Biochemist: The target is the bacterial ribonuclease P protein component, with this sequence: METDGLERFPKEERISKWKEIERVLREGESLRGSFFTLFIRRAERRRFGILTKKIKGGVKRNKLRRRLREIYRKEKKWMEDGIEIVVVVGKEALEKTYWELREEFLGLLKKGGYWKGPS

The binder starts as this minibinder: DDDDEAEILIMIFLRNLLDKLAKKGKKKIKISARELIKAFDEELAKRPGMPEDVKEEVREEFRKMIGGPDYYDYDELEQLIDNLAADFDYDDD

In silico complex, binder last:
Amino acid sequence: METDGLERFPKEERISKWKEIERVLREGESLRGSFFTLFIRRAERRRFGILTKKIKGGVKRNKLRRRLREIYRKEKKWMEDGIEIVVVVGKEALEKTYWELREEFLGLLKKGGYWKGPS
Amino acid sequence: DDDDEAEILIMIFLRNLLDKLAKKGKKKIKISARELIKAFDEELAKRPGMPEDVKEEVREEFRKMIGGPDYYDYDELEQLIDNLAADFDYDDD
Repeated sequence: METDGLERFPKEERISKWKEIERVLREGESLRGSFFTLFIRRAERRRFGILTKKIKGGVKRNKLRRRLREIYRKEKKWMEDGIEIVVVVGKEALEKTYWELREEFLGLLKKGGYWKGPS
Repeated sequence: DDDDEAEILIMIFLRNLLDKLAKKGKKKIKISARELIKAFDEELAKRPGMPEDVKEEVREEFRKMIGGPDYYDYDELEQLIDNLAADFDYDDD
């Protein structure tokens, strides 16, 4: 398959330090959805981070993070270059399918003008 | 998830406020709830892309959190931040 092995979500694209997450939250445009909110700032490189809210259990949090990372990895080629995204996501997303999460994610990107892919 | 956005924005505002107070050596200051609400309103005004109805929801959430004529000292504001931060988890890898 094309481009997914070791380059799917490299460590350089991860926003994992609180100070860096906080910068995106402070400086970014917020795009409110039904079960998560995106905070997006223009930057020199593409990065993606996830902030979970009130989800007890590391297994549940990691499962949700894995799904959101998979959506980002597969769709990032269709996004604007040079944006940093933090997804703020609550327990409501645990019951959603991959497709439902993807539709909301892409819809918010389109609403904000960060989507370059097909309509 | 309406309260998620409000809680994030409130937490960021309070952290920036406390950082400024600490840098100025003003950890002994007390700030009224009214002064906090006014300062938060000014911060929201700096977000022209946010719809006004969303800003009003965020302001109301803040008022619920700190409402009344009470004063807040540095430690009480830090406790509010800690309470808000406890709701969120991030992957530190």

Structural biologist: All structures and outcomes here are computed rather than measured, with each predicted complex scored at its binding interface.

Biochemist: The first trial combines D1Y, E7Y and E57D in the binder. What happens?

Structural biologist: It is inferior by the score, so the starting design remains the template. The original Asp1 touches target Phe35, while Glu7 and Glu57 form salt bridges with target Lys53 and Arg32. Removing one pairing and shortening another acid may hurt, but the variant's placement is too uncertain to tell.

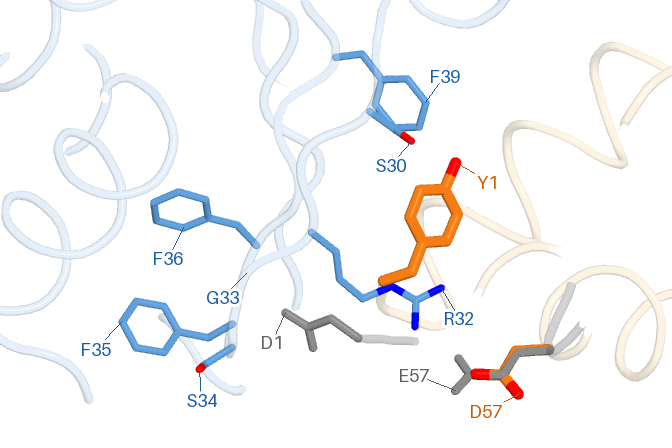
D1Y and E57D, laid onto the earlier design's pose near target Arg32 and Phe35, with old side chains gray, new ones orange and target residues blue. Each close-up shows one of several predicted models, with close polar atoms joined by dashes; the text goes by what most predictions agree on, which may be fewer bonds.

Biochemist: What about N16G, in the binder's first helix?

Structural biologist: Predicted binding is stronger, and this becomes the template. Asparagine and glycine both merely graze target Arg26. Binder Ile12 gains a backbone hydrogen bond to that arginine, while binder Tyr90 loses contact with target Ser16, so any benefit seems indirect.

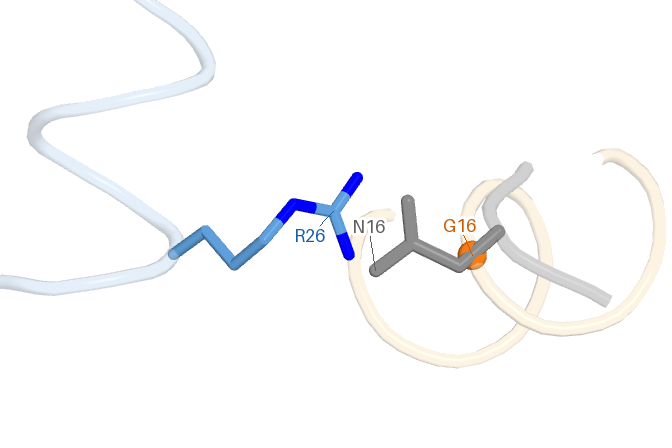
N16G beside target Arg26.

Biochemist: And R47W in a loop, with F88R in the binder's strand?

Structural biologist: The pair is predicted to impair binding severely, leaving no reliable pose. In the template, Arg47 hydrogen-bonds to the backbone of target Leu25, Arg26 and Gly28, and Phe88 rests against target Lys53. Tryptophan cannot reproduce that network, and arginine beside lysine could be repelled. Either might be responsible.

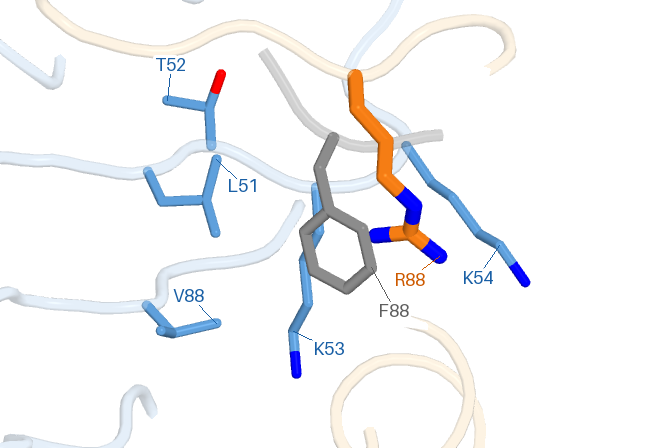
F88R near target Leu51, Lys53 and Val88.

Biochemist: How do E7D and R15E, both in the first helix, fare?

Structural biologist: The score is about level, and the template stays. Asp7 keeps the salt bridge to target Lys53. Binder position 15 gives up its packing against target Trp18 and puts a negative charge near target Glu22. A new salt bridge from binder Asp3 to target Arg32 may compensate.

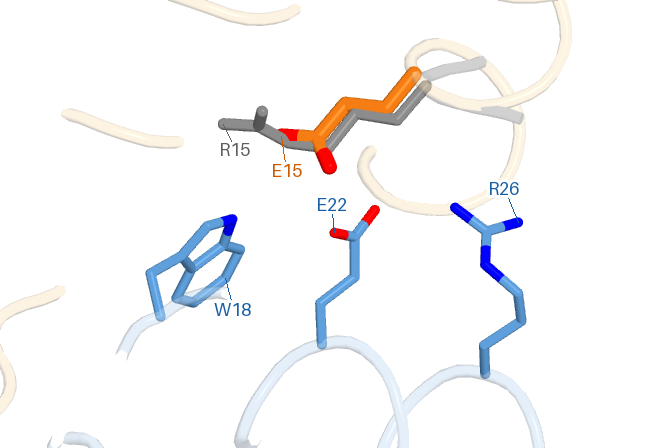
R15E near target Trp18, Glu22 and Arg26.

Biochemist: Suppose we take R15I with D87E, in the fourth helix?

Structural biologist: That is superior by the score, and both are carried forward. Ile15 only brushes target Trp18, where arginine packed. Glu87 keeps the backbone hydrogen bond and salt bridge with target Lys54, and also pairs with target Lys53. The longer acid plausibly reaches both lysines, though its contribution is not isolated.

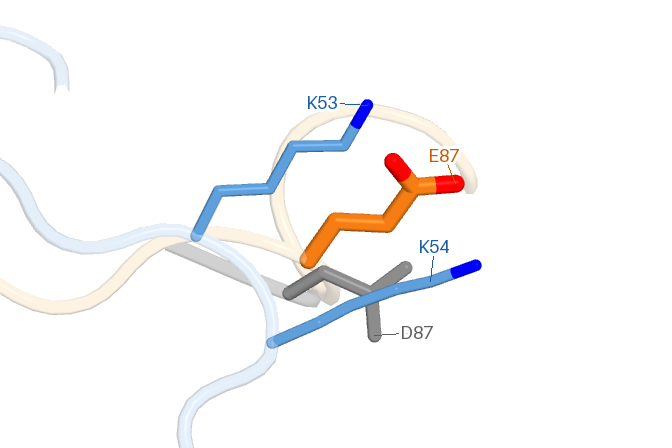
D87E beside target Lys53 and Lys54.

Biochemist: What does E7D do alone?

Structural biologist: Predicted binding is essentially unchanged, so Glu7 stays. Both acids form the salt bridge with target Lys53, suggesting that their difference in length matters little here.

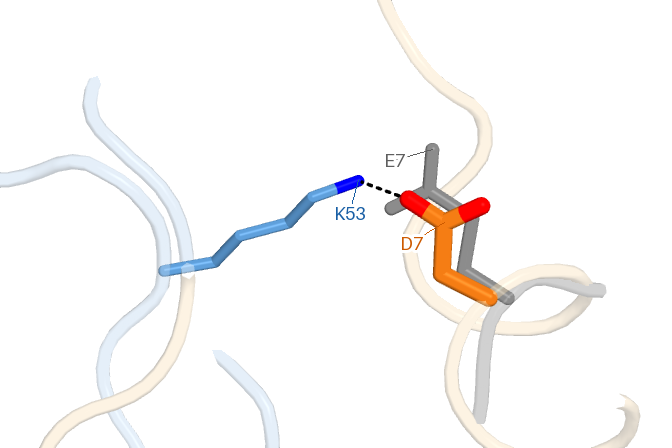
E7D beside target Lys53.

Biochemist: And R47H by itself?

Structural biologist: Predicted binding is much weaker. Histidine scarcely reaches target Arg26, and the hydrogen bonds to the backbone of target Leu25, Arg26 and Gly28 vanish. Binder Glu5, Leu9 and Ile12 lose contacts too. Arginine's reach and multiple hydrogen-bond donors probably anchor this loop and help seat the first helix.

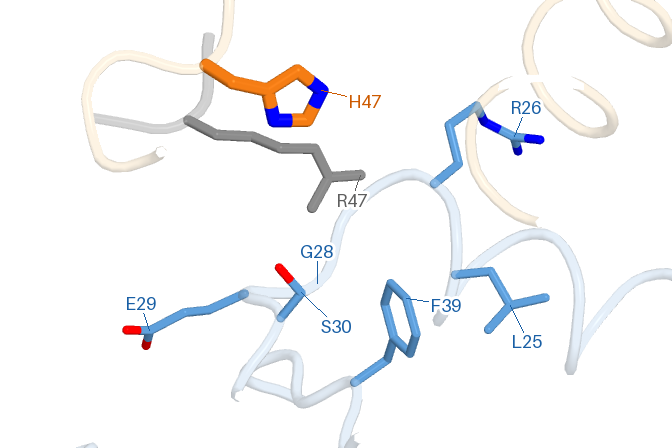
R47H near target Leu25, Arg26 and Gly28.

Biochemist: What comes of L9F with I15Q, in the first helix?

Structural biologist: It is far inferior by the score. Leu9 packs against target Phe39, whereas phenylalanine finds no stable contact, and binder Ile8 loses target Val88. Gln15 stays peripheral, like isoleucine. The larger ring may fit poorly, but the two substitutions cannot be separated.

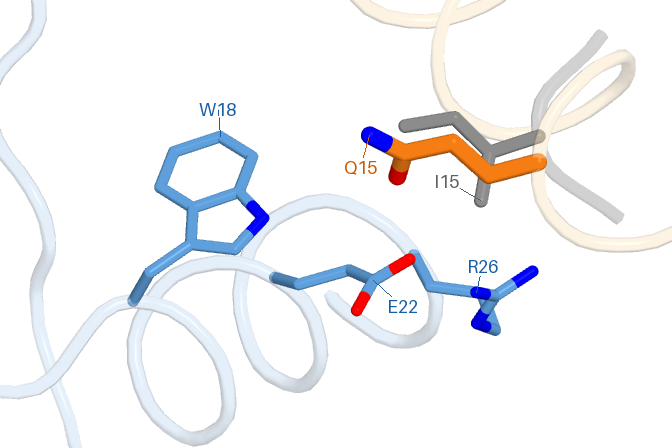
I15Q near target Trp18, Glu22 and Arg26.

Biochemist: How about V54K, in the third helix, with F88W?

Structural biologist: Predicted binding drops sharply, and the binder has no dependable placement. In the template, Val54 lies at the edge of target Arg32, and Phe88 packs against target Leu51 and Lys53. A lysine could repel that arginine, or the larger ring could crowd its site. This trial cannot distinguish them.

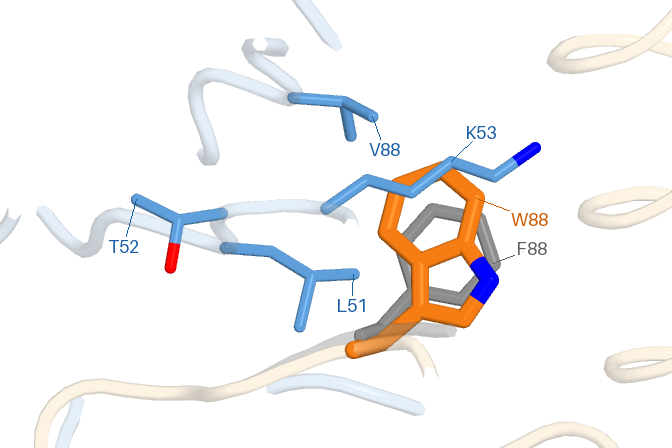
F88W near target Leu51, Lys53 and Val88.

Biochemist: And F88W paired with D4H, in the first helix?

Structural biologist: This pair is predicted to improve binding and joins the template. Trp88 keeps target Leu51 and Lys53 and adds Thr52 and Val88, covering more of the target's strands. His4 sacrifices a salt bridge with target Lys53 but still packs there, touches target Gly90, and replaces a like-charge encounter with target Glu92 with a hydrogen bond. Either could help. Since tryptophan can fit, V54K becomes the likelier cause of the previous loss.

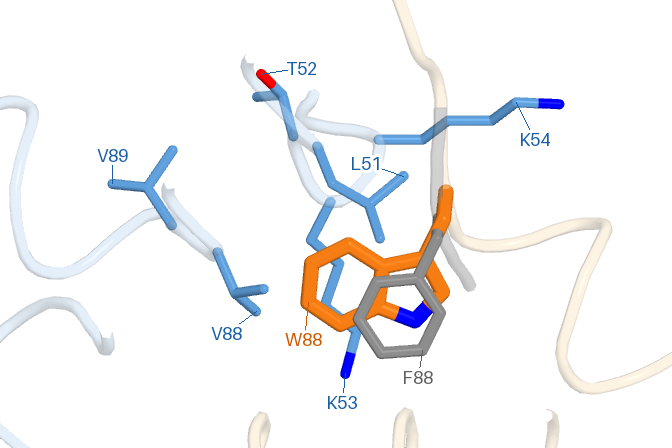
F88W against target Leu51, Thr52, Lys53 and Val88.

Biochemist: What does A86S do, in the fourth helix?

Structural biologist: It makes no real difference to the score, and Ala86 stays. Both residues hydrogen-bond to target Lys54 through their backbone, so the hydroxyl appears to add nothing.

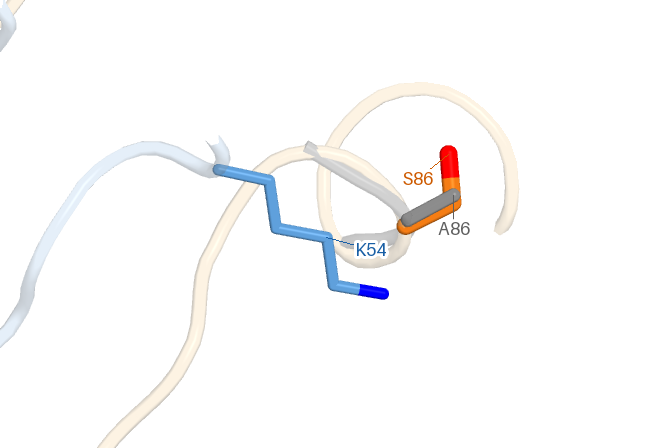
A86S beside target Lys54.

Biochemist: What about I81R in that helix, with D89E and Y90I in the strand?

Structural biologist: Predicted binding is stronger, and all three enter the template. Binder position 81 has no lasting target contact before or after. Glu89 retains the backbone pairing with target Thr52 and the salt bridge to target Arg61, while trading a bridge with target Lys54 for one with Arg65. Ile90 packs against target Ser16, Trp18 and Ile21, as tyrosine did. Glutamate's reach may suit this basic patch, but the credit cannot be divided.

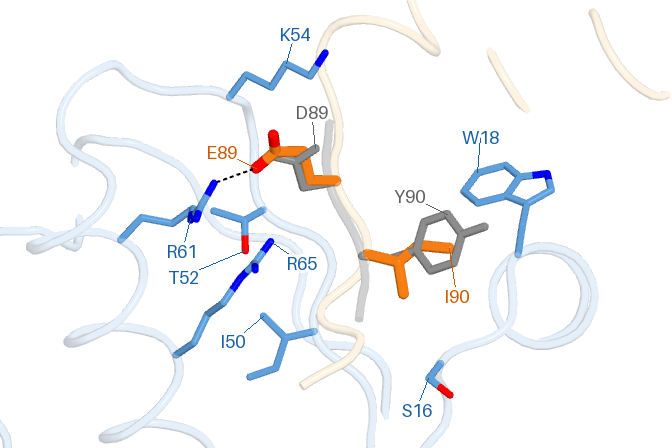
D89E and Y90I near target Trp18, Thr52, Arg61 and Arg65.

Biochemist: And A85Y, in the fourth helix?

Structural biologist: It is predicted to impair binding greatly. Alanine makes no consistent target contact, while tyrosine packs against target Trp18 and Glu22 and hydrogen-bonds to the latter. However, binder Asp3, Glu5 and Leu9 lose contacts with target Arg32, Thr37 and Phe39, respectively. The ring may shift the binder, so that new contacts come at the expense of established ones.

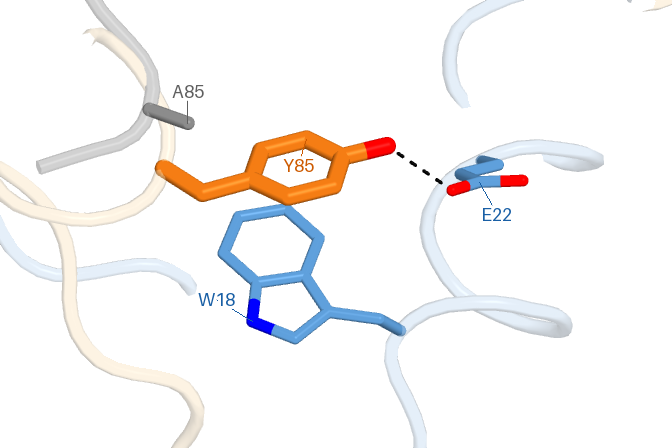
A85Y beside target Trp18 and Glu22.

Biochemist: What if A85Y comes with D93Q, at the binder's C-terminus?

Structural biologist: The result is far inferior to the template by the score. Tyr85 makes the same contacts, and binder Glu5 loses its hydrogen bond to target Ser30. Gln93 only skims target Arg14, to which Asp93 made a backbone hydrogen bond. A85Y is already costly alone, so the effect of D93Q is unclear.

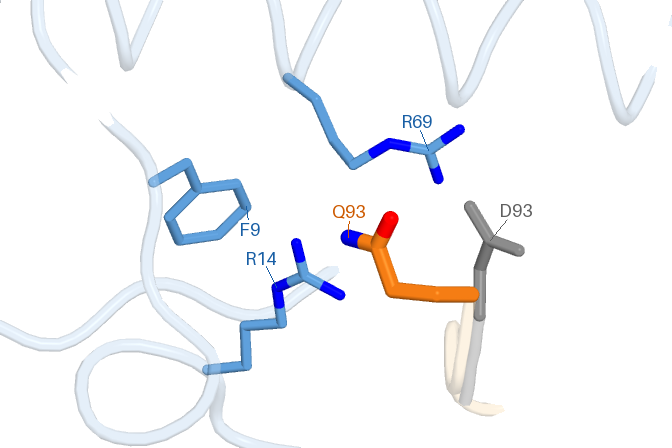
D93Q near target Arg14 and Arg69.

Biochemist: How does E5A fare, in the first helix?

Structural biologist: Predicted binding is far weaker. Glu5 hydrogen-bonds to target Ser30, forms a salt bridge with target Arg32 and packs against target Thr37. Alanine keeps only the threonine contact, suggesting that the carboxylate is an important anchor.

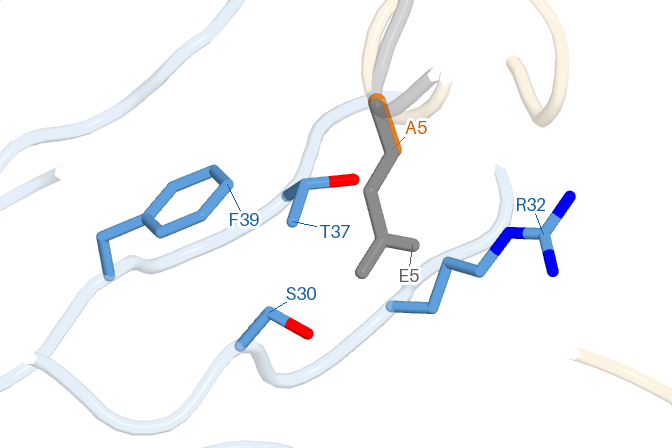
E5A near target Ser30, Arg32 and Thr37.

Biochemist: And I12A, in the same helix, with A85Y?

Structural biologist: Together they are predicted to impair binding heavily. Ile12 packs against target Glu22, Leu25 and Arg26, but alanine reaches only Leu25. Tyr85 now touches just target Trp18. Trimming the isoleucine does not rescue the tyrosine, and its own cost remains unknown.

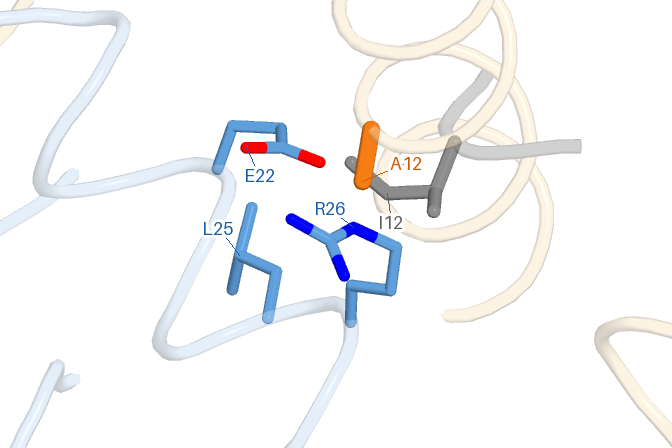
I12A near target Glu22, Leu25 and Arg26.

Biochemist: What about I12A and A85Y with D19R?

Structural biologist: That too is much inferior by the score, and the template stays. Ala12 and Tyr85 make the same contacts as before. Asp19 had no persistent contact, whereas Arg19 forms a salt bridge with target Glu22 but sits near the positive target Arg26. The attraction and repulsion may offset each other.

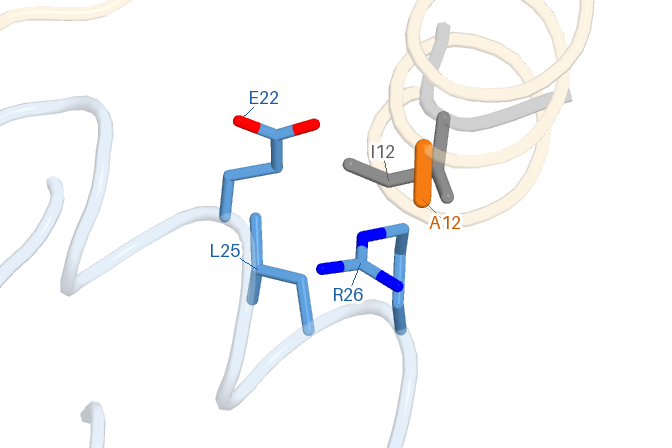
I12A, from the variant with D19R and A85Y, near target Glu22, Leu25 and Arg26.

Biochemist: Which design is best overall?

Structural biologist: The template carrying D4H, R15I, N16G, I81R, D87E, F88W, D89E and Y90I. It is far superior to the start by the score, and its interface is predicted with confidence.

Its sequence is: DDDHEAEILIMIFLIGLLDKLAKKGKKKIKISARELIKAFDEELAKRPGMPEDVKEEVREEFRKMIGGPDYYDYDELEQLRDNLAAEWEIDDD

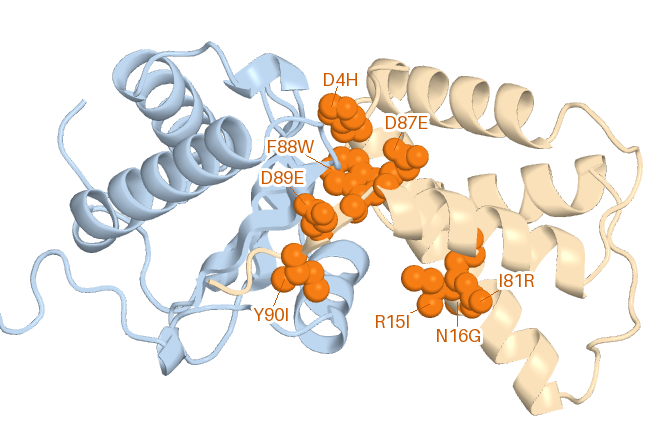
The final complex, with the target pale blue, the binder pale orange and side chains that differ from the start as orange spheres.

Biochemist: So what does this target want from a binder?

Structural biologist: The predictions favor a helix and a strand with nonpolar contacts flanked by acids. In the binder's first helix, Ile8, Leu9, Met11 and Ile12 cover target Trp18, Leu25, Phe39 and Val88. The clearest side-chain requirements are binder Glu5, an acid reaching target Ser30 and Arg32, and binder Arg47, a long donor reaching the target's backbone. Binder position 7 accepts either acid, and histidine at 4 suits the neighborhood of target Glu92.

The binder's strand pairs with the target's backbone at Ile50 and Thr52. The best design has a large aromatic at 88, a hydrophobic residue at 90, and acids at 87, 89 and 91 beside target Lys53, Lys54, Arg61, Arg65 and Arg69, though these preferences rest on contacts and combined substitutions.

The predictions argue against shortening binder Glu5 to alanine, replacing Arg47, or putting tyrosine at 85, despite the contacts it adds. More tentatively, they disfavor extra bulk at binder position 9 and positive charge at 54 or 88, beside the target's own basic residues.